Scientist: The binder covers a sheet on the target, a DUF4936 family protein from Pseudomonadota, where aromatic and methionine side chains lie between charged loops.

The target sequence is: MSDHLYVYFKVPDDRAAEALPHWHRWMETVAEATGVGGTLMRRPETRAGLQTWMECYADVPPAFDAALDGLWRQSGLTQWISGERMSERFVDLDVL

The starting minibinder, 67 residues long, is: MLTEEEIDRFYILIMIYRNYLNRLYKKSKGKVSKEEVKEAVVKAMKEKDPDIPDWAIEEFKKEVEND

Computed backbone of the complex, before any changes:
């Protein structure tokens, strides 16, 4: 029942500082709409002028991906991303 | 030889799997050792991403716990 969703993408290094507060608000919007609070992180390395950012969501319900996608389409945040917004979904392991 | 994009992809996977490991371990509330969770995550890495190279798995394992 508990799934994890990781969403990652590239942000131009020279625009990242301007983009960051939009992502803080974005993740608040997602939490308000879905009840799922996420965290934002990035790789420390910049490669080819791009940062790699990741949104991390835990305990996501089955409909979360569709809800997230719908909110994303209304956000206008694609302008800050270089390339595609990618995702990976994980289920809990038996060790729990 | 791996392209820059392929190498970048594997480093992104390492970042994902480290976050996933830490989350599972925290959720276990000490009922499972971190080493046991690490072993389970490595098995999952190989099953989900069978093309993942040994260097990426070894890089994942090098993380020192910072709790």
């Amino acid at each position: 029942m508990s799934d994890h969703l990781y969403v990652y993408f590239k942000v131009p290094d020279d625009r990242a500082a301007e983009a960051l507060p939009h992502w803080h608000r974005w993740m608040e919007t997602v939490a308000e709409a879905t009840g799922v609070g996420g965290t934002l992180m990035r790789r420390p390395e910049t490669r080819a002028g791009l940062q790699t950012w990741m949104e991390c969501y835990a305990d996501v319900p089955p409909a979360f991906d569709a809800a997230l996608d719908g909110l994303w389409r209304q956000s206008g945040l694609t302008q800050w991303i270089s390339g595609e917004r990618m995702s990976e979904r994980f289920v809990d392991l038996d060790v729990l | 030889m791996l392209t820059e994009e392929e190498i970048d992809r594997f480093y992104i996977l390492i970042m994902i799997y480290r976050n996933y490991l830490n989350r599972l371990y925290k959720k276990s509330k000490g009922k499972v050792s971190k080493e046991e969770v690490k072993e389970a995550v490595v098995k999952a890495m190989k099953e989900k991403d069978p093309d993942i190279p040994d260097w990426a798995i070894e890089e994942f394992k090098k993380e020192v716990e910072n709790d």

What kind of evidence is there for each swap?

Colleague: All structures and outcomes here are computed predictions, untested by experiment. Each variant is compared with the parent, meaning the best design so far.

Scientist: Take R23N, in the binder's first helix. Arg23 touches target His4 and Ala58 and forms a salt bridge with Asp59. What happens?

Colleague: The ranking hardly moves, so the parent stays. Asn23 keeps only the His4 contact, which suggests that the salt bridge adds little here.

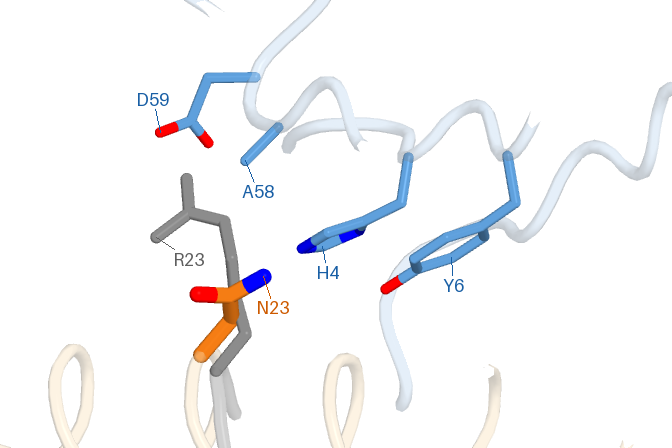
R23N is shown with the old side chain gray, the new one orange, and target His4, Tyr6, Ala58 and Asp59 blue. Throughout, dashed lines are the polar contacts of just the one model drawn; the text goes by what most predictions agree on, which may be fewer bonds.

Scientist: What about R18K with K38M? They sit in the first and second helices, and neither original residue steadily touches the target.

Colleague: Predicted binding is essentially unchanged, and neither is kept. The replacements also make no lasting contact, which probably explains it.

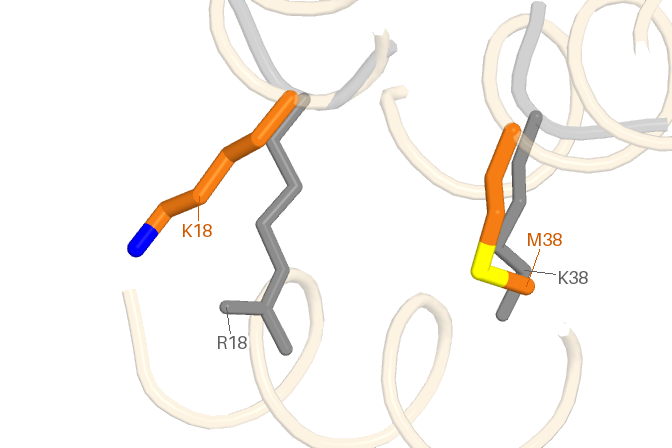
R18K and K38M appear with no target residue close enough to draw.

Scientist: In the first helix, Asp8 pairs with target Lys10, Arg43 and Arg47 and rests against Arg47. How does D8E fare?

Colleague: It is a predicted loss, so Asp8 stays. Glu8 keeps the salt bridges but loses the packing against Arg47, and binder Tyr20 loses touch with target Phe90. The charge suits this basic patch, but the extra length may disturb the fit.

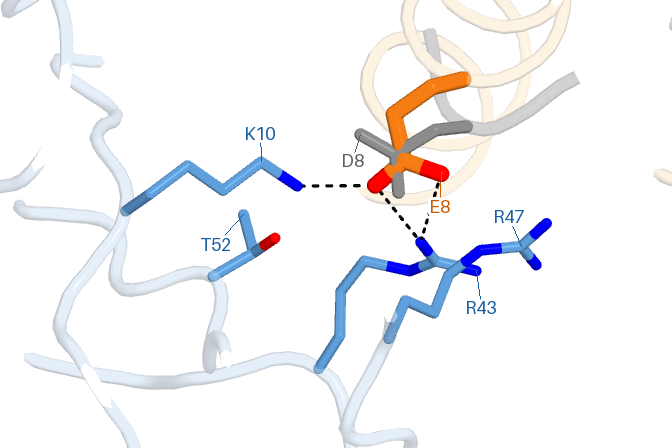
D8E is shown among target Lys10, Arg43, Arg47 and Thr52.

Scientist: Further along that helix, Asn19 lies against target Tyr6 and hydrogen-bonds to it. What does N19H do?

Colleague: It ranks lower and is dropped. His19 keeps those contacts and adds target Met41 and Cys56, but binder Arg9 and Lys27 lose polar links to target Tyr8 and Asp59, respectively. The ring may be too bulky to fit without moving its neighbours.

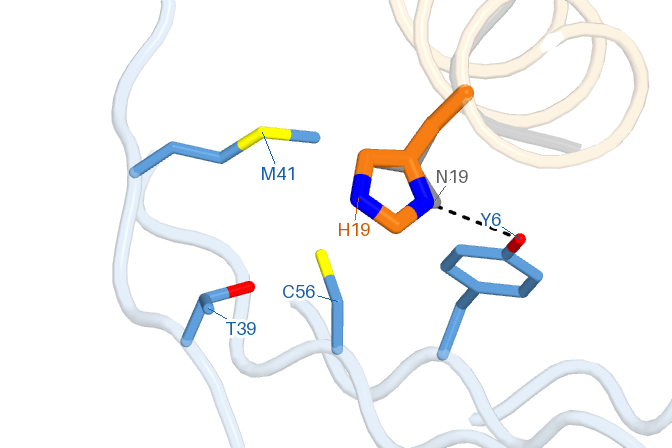
N19H is shown beside target Tyr6, Thr39, Met41 and Cys56.

Scientist: And L24Q? Leu24, late in the first helix, touches target Asp92, Leu93 and Leu96.

Colleague: That is a large predicted gain, and the variant becomes the parent. Gln24 still touches both leucines and hydrogen-bonds to target His4, Asp92 and the Leu93 backbone. Its amide probably satisfies polar groups that leucine could only cover.

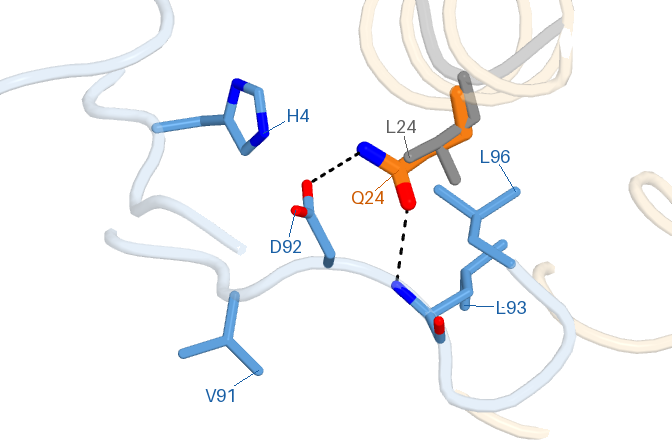
L24Q is shown with target His4, Val91, Asp92, Leu93 and Leu96.

Scientist: How does N19H fare on this parent, where Asn19 still touches and hydrogen-bonds to target Tyr6?

Colleague: Again it is expected to hurt, so Asn19 remains. His19 reaches target Met41 and Cys56, while binder Tyr11 loses target Arg43 and binder Arg23 loses a hydrogen bond to target Thr39. Extra local contact apparently comes at a cost elsewhere.

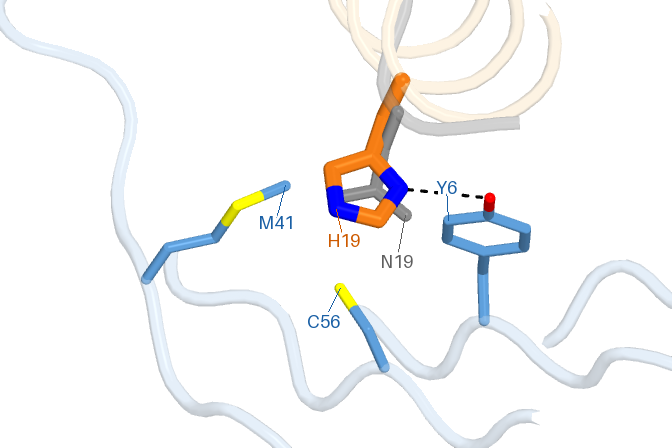
N19H is shown near target Tyr6, Met41 and Cys56.

Scientist: Suppose N19M comes with Y20L. Both original residues engage target Tyr6, and binder Tyr20 also touches target Phe90 and Leu93 and hydrogen-bonds to the Val91 backbone.

Colleague: The pair ranks far lower and is discarded. Met19 touches target Tyr6 and Met41 without a hydrogen bond, and Leu20 reaches only target His4 and Phe90. Losing the hydrogen bonds and the ring's broad contact probably matters, though the blame cannot be divided.

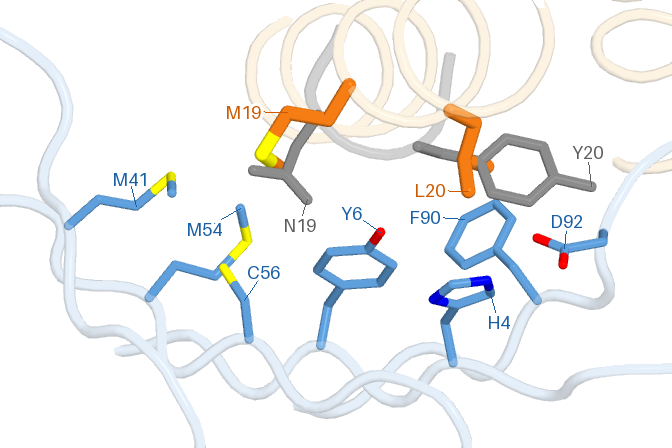
N19M and Y20L are shown with target residues including His4, Tyr6, Met41 and Phe90.

Scientist: What about Y11E with K27Y, both in the first helix? Tyr11 leans on target Arg43. Binder Lys27 hydrogen-bonds to target Ser2, pairs with Asp59 and Asp92, and touches Leu96.

Colleague: Together they are predicted to diminish binding sharply, and the parent stands. Glu11 pairs with target Arg43 and Arg47 but sits near the like-charged Glu45, while Tyr27 only grazes target Asp92. Repulsion, the missing lysine salt bridges, or both could be responsible.

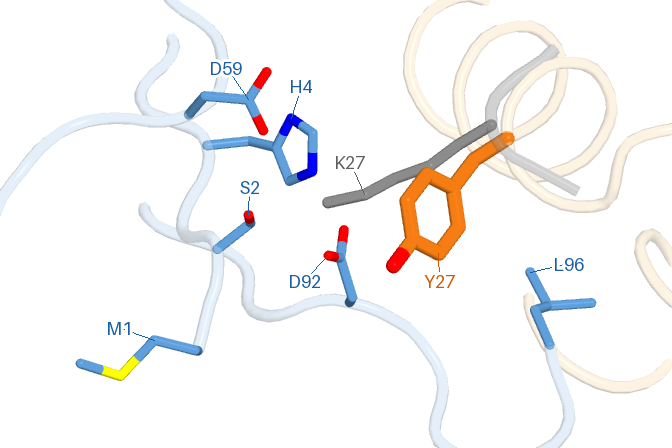
K27Y is shown with target residues including Ser2, Asp59, Asp92 and Leu96.

Scientist: Consider Y20F with A44L. Tyr20 meets target Tyr6, Phe90, Leu93 and the Val91 backbone, while Ala44, in the binder's second helix, has no stable contact.

Colleague: This pair is predicted to boost binding, and both swaps carry forward. Phe20 gives up the hydrogen bond to Val91, keeps the other contacts and adds target His4. Leu44 reaches target Phe90. Fuller nonpolar packing around Phe90 is a plausible reason, but neither swap is isolated.

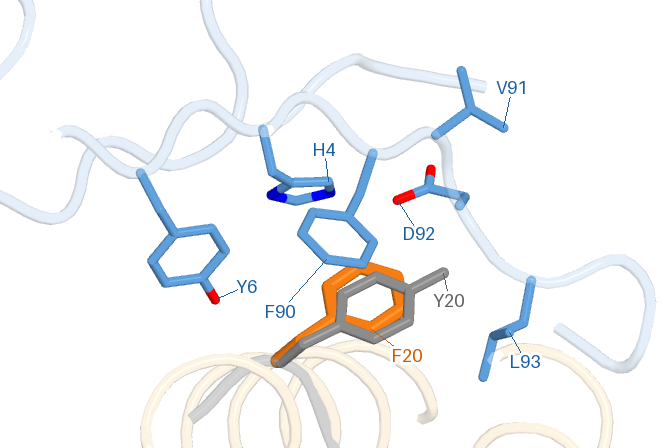
Y20F is shown with target residues including His4, Tyr6, Phe90 and Leu93.

Scientist: And I16L with K48F? Ile16, mid-first helix, touches target Tyr6, Tyr8, Met54 and Phe90. Lys48, in the second helix, pairs with target Glu88, hydrogen-bonds to the Arg89 backbone and touches Phe90.

Colleague: The result is a predicted loss, so neither stays. Leu16 trades Tyr8 for Glu88, and Phe48 retains only Phe90. Leucine's different branching may fit the sheet less well, and phenylalanine cannot replace lysine's polar bonds.

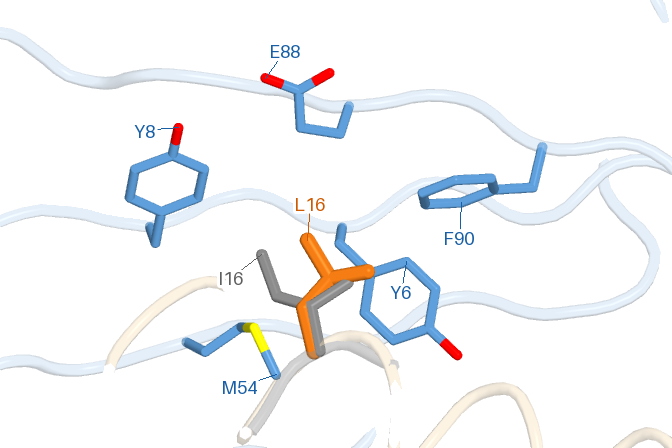
I16L is shown against target Tyr6, Tyr8, Met54, Glu88 and Phe90.

Scientist: What does Y11L do, given that Tyr11 rests on target Arg43?

Colleague: It ranks about level with the parent and is not adopted. Leu11 touches target Arg43 and Arg47, while binder Asp8 stops packing against Arg47. The aromatic ring seems dispensable.

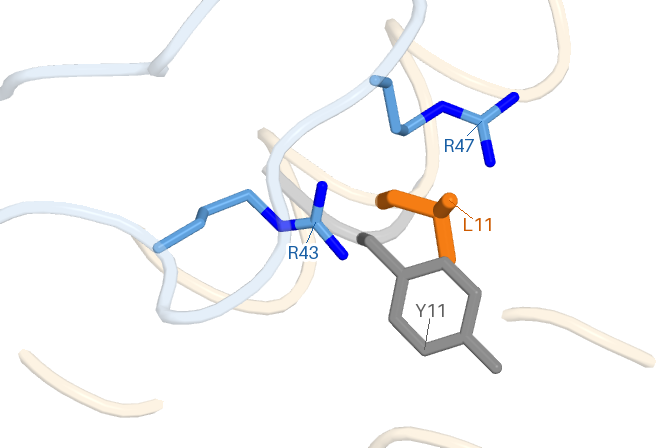
Y11L is shown beside target Arg43 and Arg47.

Scientist: How about I16L with V32W? Ile16 has the same contacts on the sheet, and Val32, in a binder loop, touches target Val95.

Colleague: The combination is expected to hurt and is set aside. Trp32 touches target Val95 and Leu96 and hydrogen-bonds to the Val95 backbone, but Leu16 again loses target Tyr8. That repetition casts suspicion on I16L without isolating it.

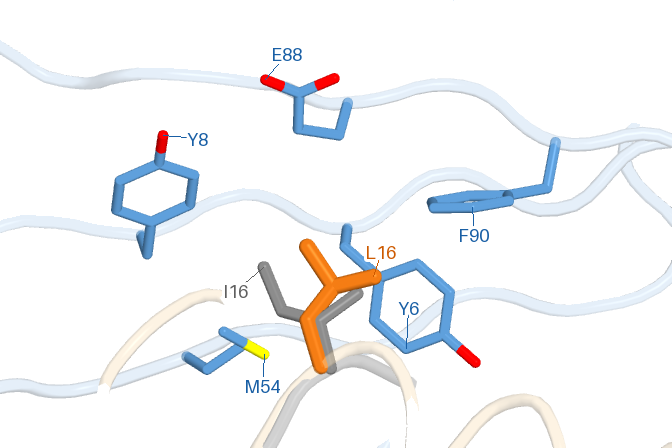
I16L is shown amid target Tyr6, Tyr8, Met54, Glu88 and Phe90.

Scientist: Binder Phe20 sits among target His4, Tyr6, Phe90 and Leu93. What follows from F20R?

Colleague: The variant ranks lower, so Phe20 stays. Arg20 only brushes target Tyr6, Phe90 and Val91, and the binder shifts position. A flexible, charged side chain probably suits this largely nonpolar patch poorly.

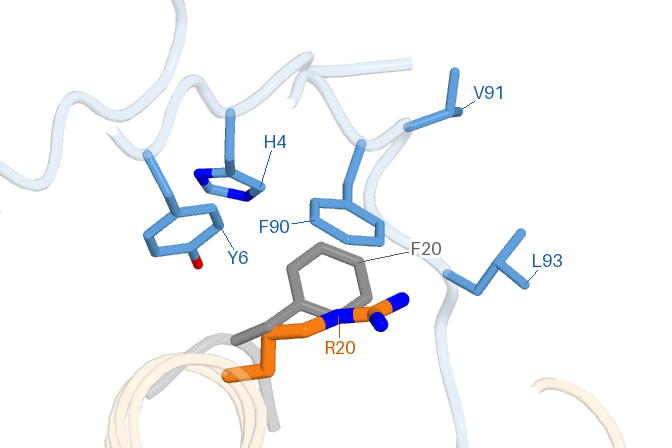
F20R is shown with target His4, Tyr6, Phe90, Val91 and Leu93.

Scientist: What if K27Y accompanies K48F? Lys27 pairs with target Asp59 and Asp92, and Lys48 with target Glu88.

Colleague: A large predicted loss follows, and the parent is retained. Tyr27 touches target His4, while Phe48 scarcely reaches Glu88. The likely cost is the lost salt bridges, though each swap's share is unknown.

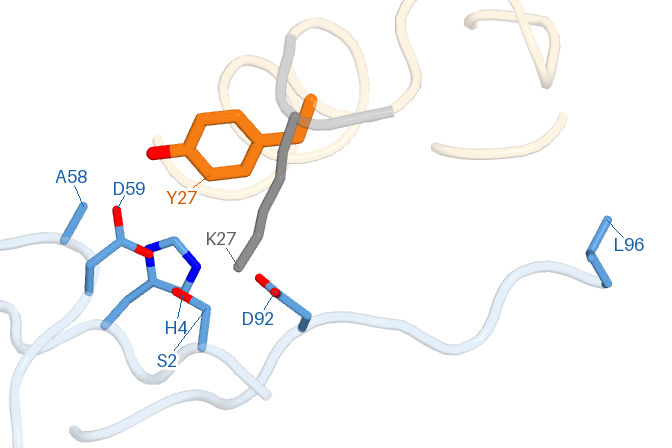
K27Y is shown with target residues including Ser2, His4, Asp59 and Asp92.

Scientist: And Y11L with S28L? Tyr11 leans on target Arg43, and Ser28, late in the first helix, just grazes target Leu96.

Colleague: These are expected to help, giving a new parent. Leu11 touches target Arg43, Glu45 and Arg47, and binder Ile7 now reaches Arg47 too. Leu28 makes no lasting contact. Since Y11L alone is neutral, S28L seems to matter, by itself or in combination, but its contacts do not explain how.

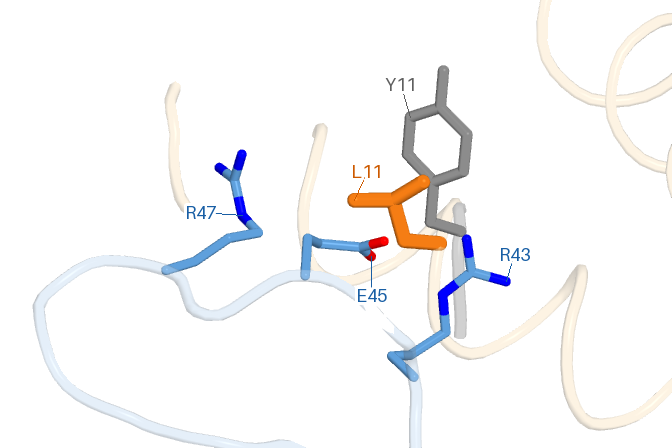
Y11L is shown with target Arg43, Glu45 and Arg47.

Scientist: What about N19H with I57V? Asn19 now touches target Met41 and Cys56 besides hydrogen-bonding to Tyr6. Ile57, in the binder's third helix, has no stable target contact.

Colleague: They are predicted to diminish binding, so neither is kept. His19 has the same partners and Val57 has none, but binder Ile7 and Leu11 lose target Arg47. Histidine may again unsettle the helix, although I57V could contribute.

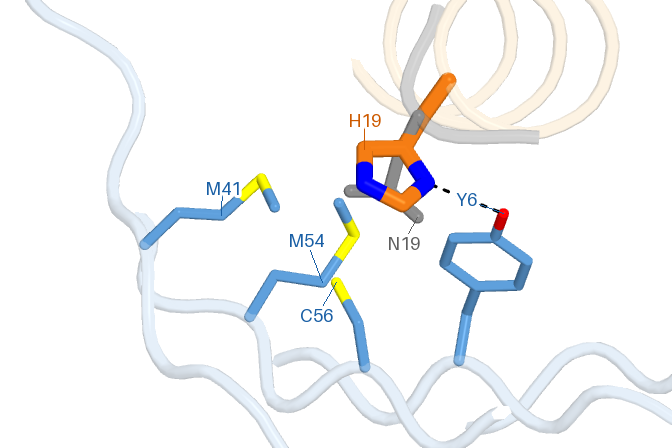
N19H is shown with target Tyr6, Met41, Met54 and Cys56.

Scientist: Which design comes out best overall?

Colleague: The one carrying L24Q, Y20F, A44L, Y11L and S28L. It ranks far higher than the start, and its interface is predicted with confidence.

Its sequence is: MLTEEEIDRFLILIMIYRNFLNRQYKKLKGKVSKEEVKEAVVKLMKEKDPDIPDWAIEEFKKEVEND

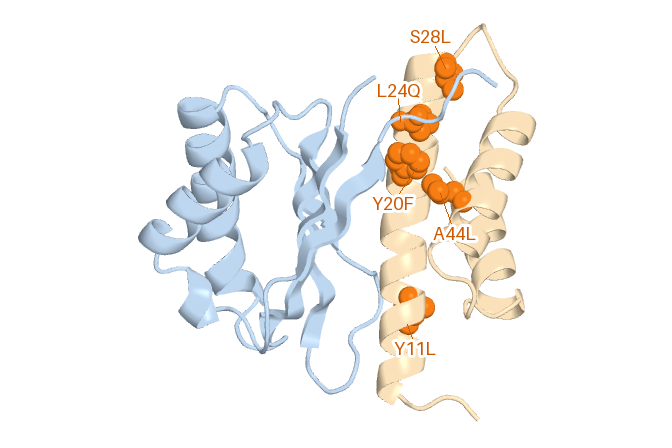
The final complex is shown with the target pale blue, the binder pale orange and the side chains that differ from the start as orange spheres.

Scientist: So what does this target want from a binder?

Colleague: The predictions favor a helix that lays nonpolar side chains across the sheet: binder Ile12, Met15, Ile16 and an aromatic ring at position 20, with Leu44 joining them at target Phe90. The clearest single gain is Gln24, whose amide meets target His4, Asp92 and the Leu93 backbone. Compact, polar Asn19 suits target Tyr6.

Around that core, they favor complementary charges: binder Asp8 by target Lys10 and Arg47, binder Lys27 by target Asp59 and Asp92, and binder Lys48 by target Glu88. Leucines at binder positions 11 and 28 are favored together.

They argue against glutamate at binder position 8, histidine at 19 and arginine at 20. On the evidence of paired swaps only, they also disfavor leucine at 16 or 20 and aromatic rings in place of the salt-bridging lysines.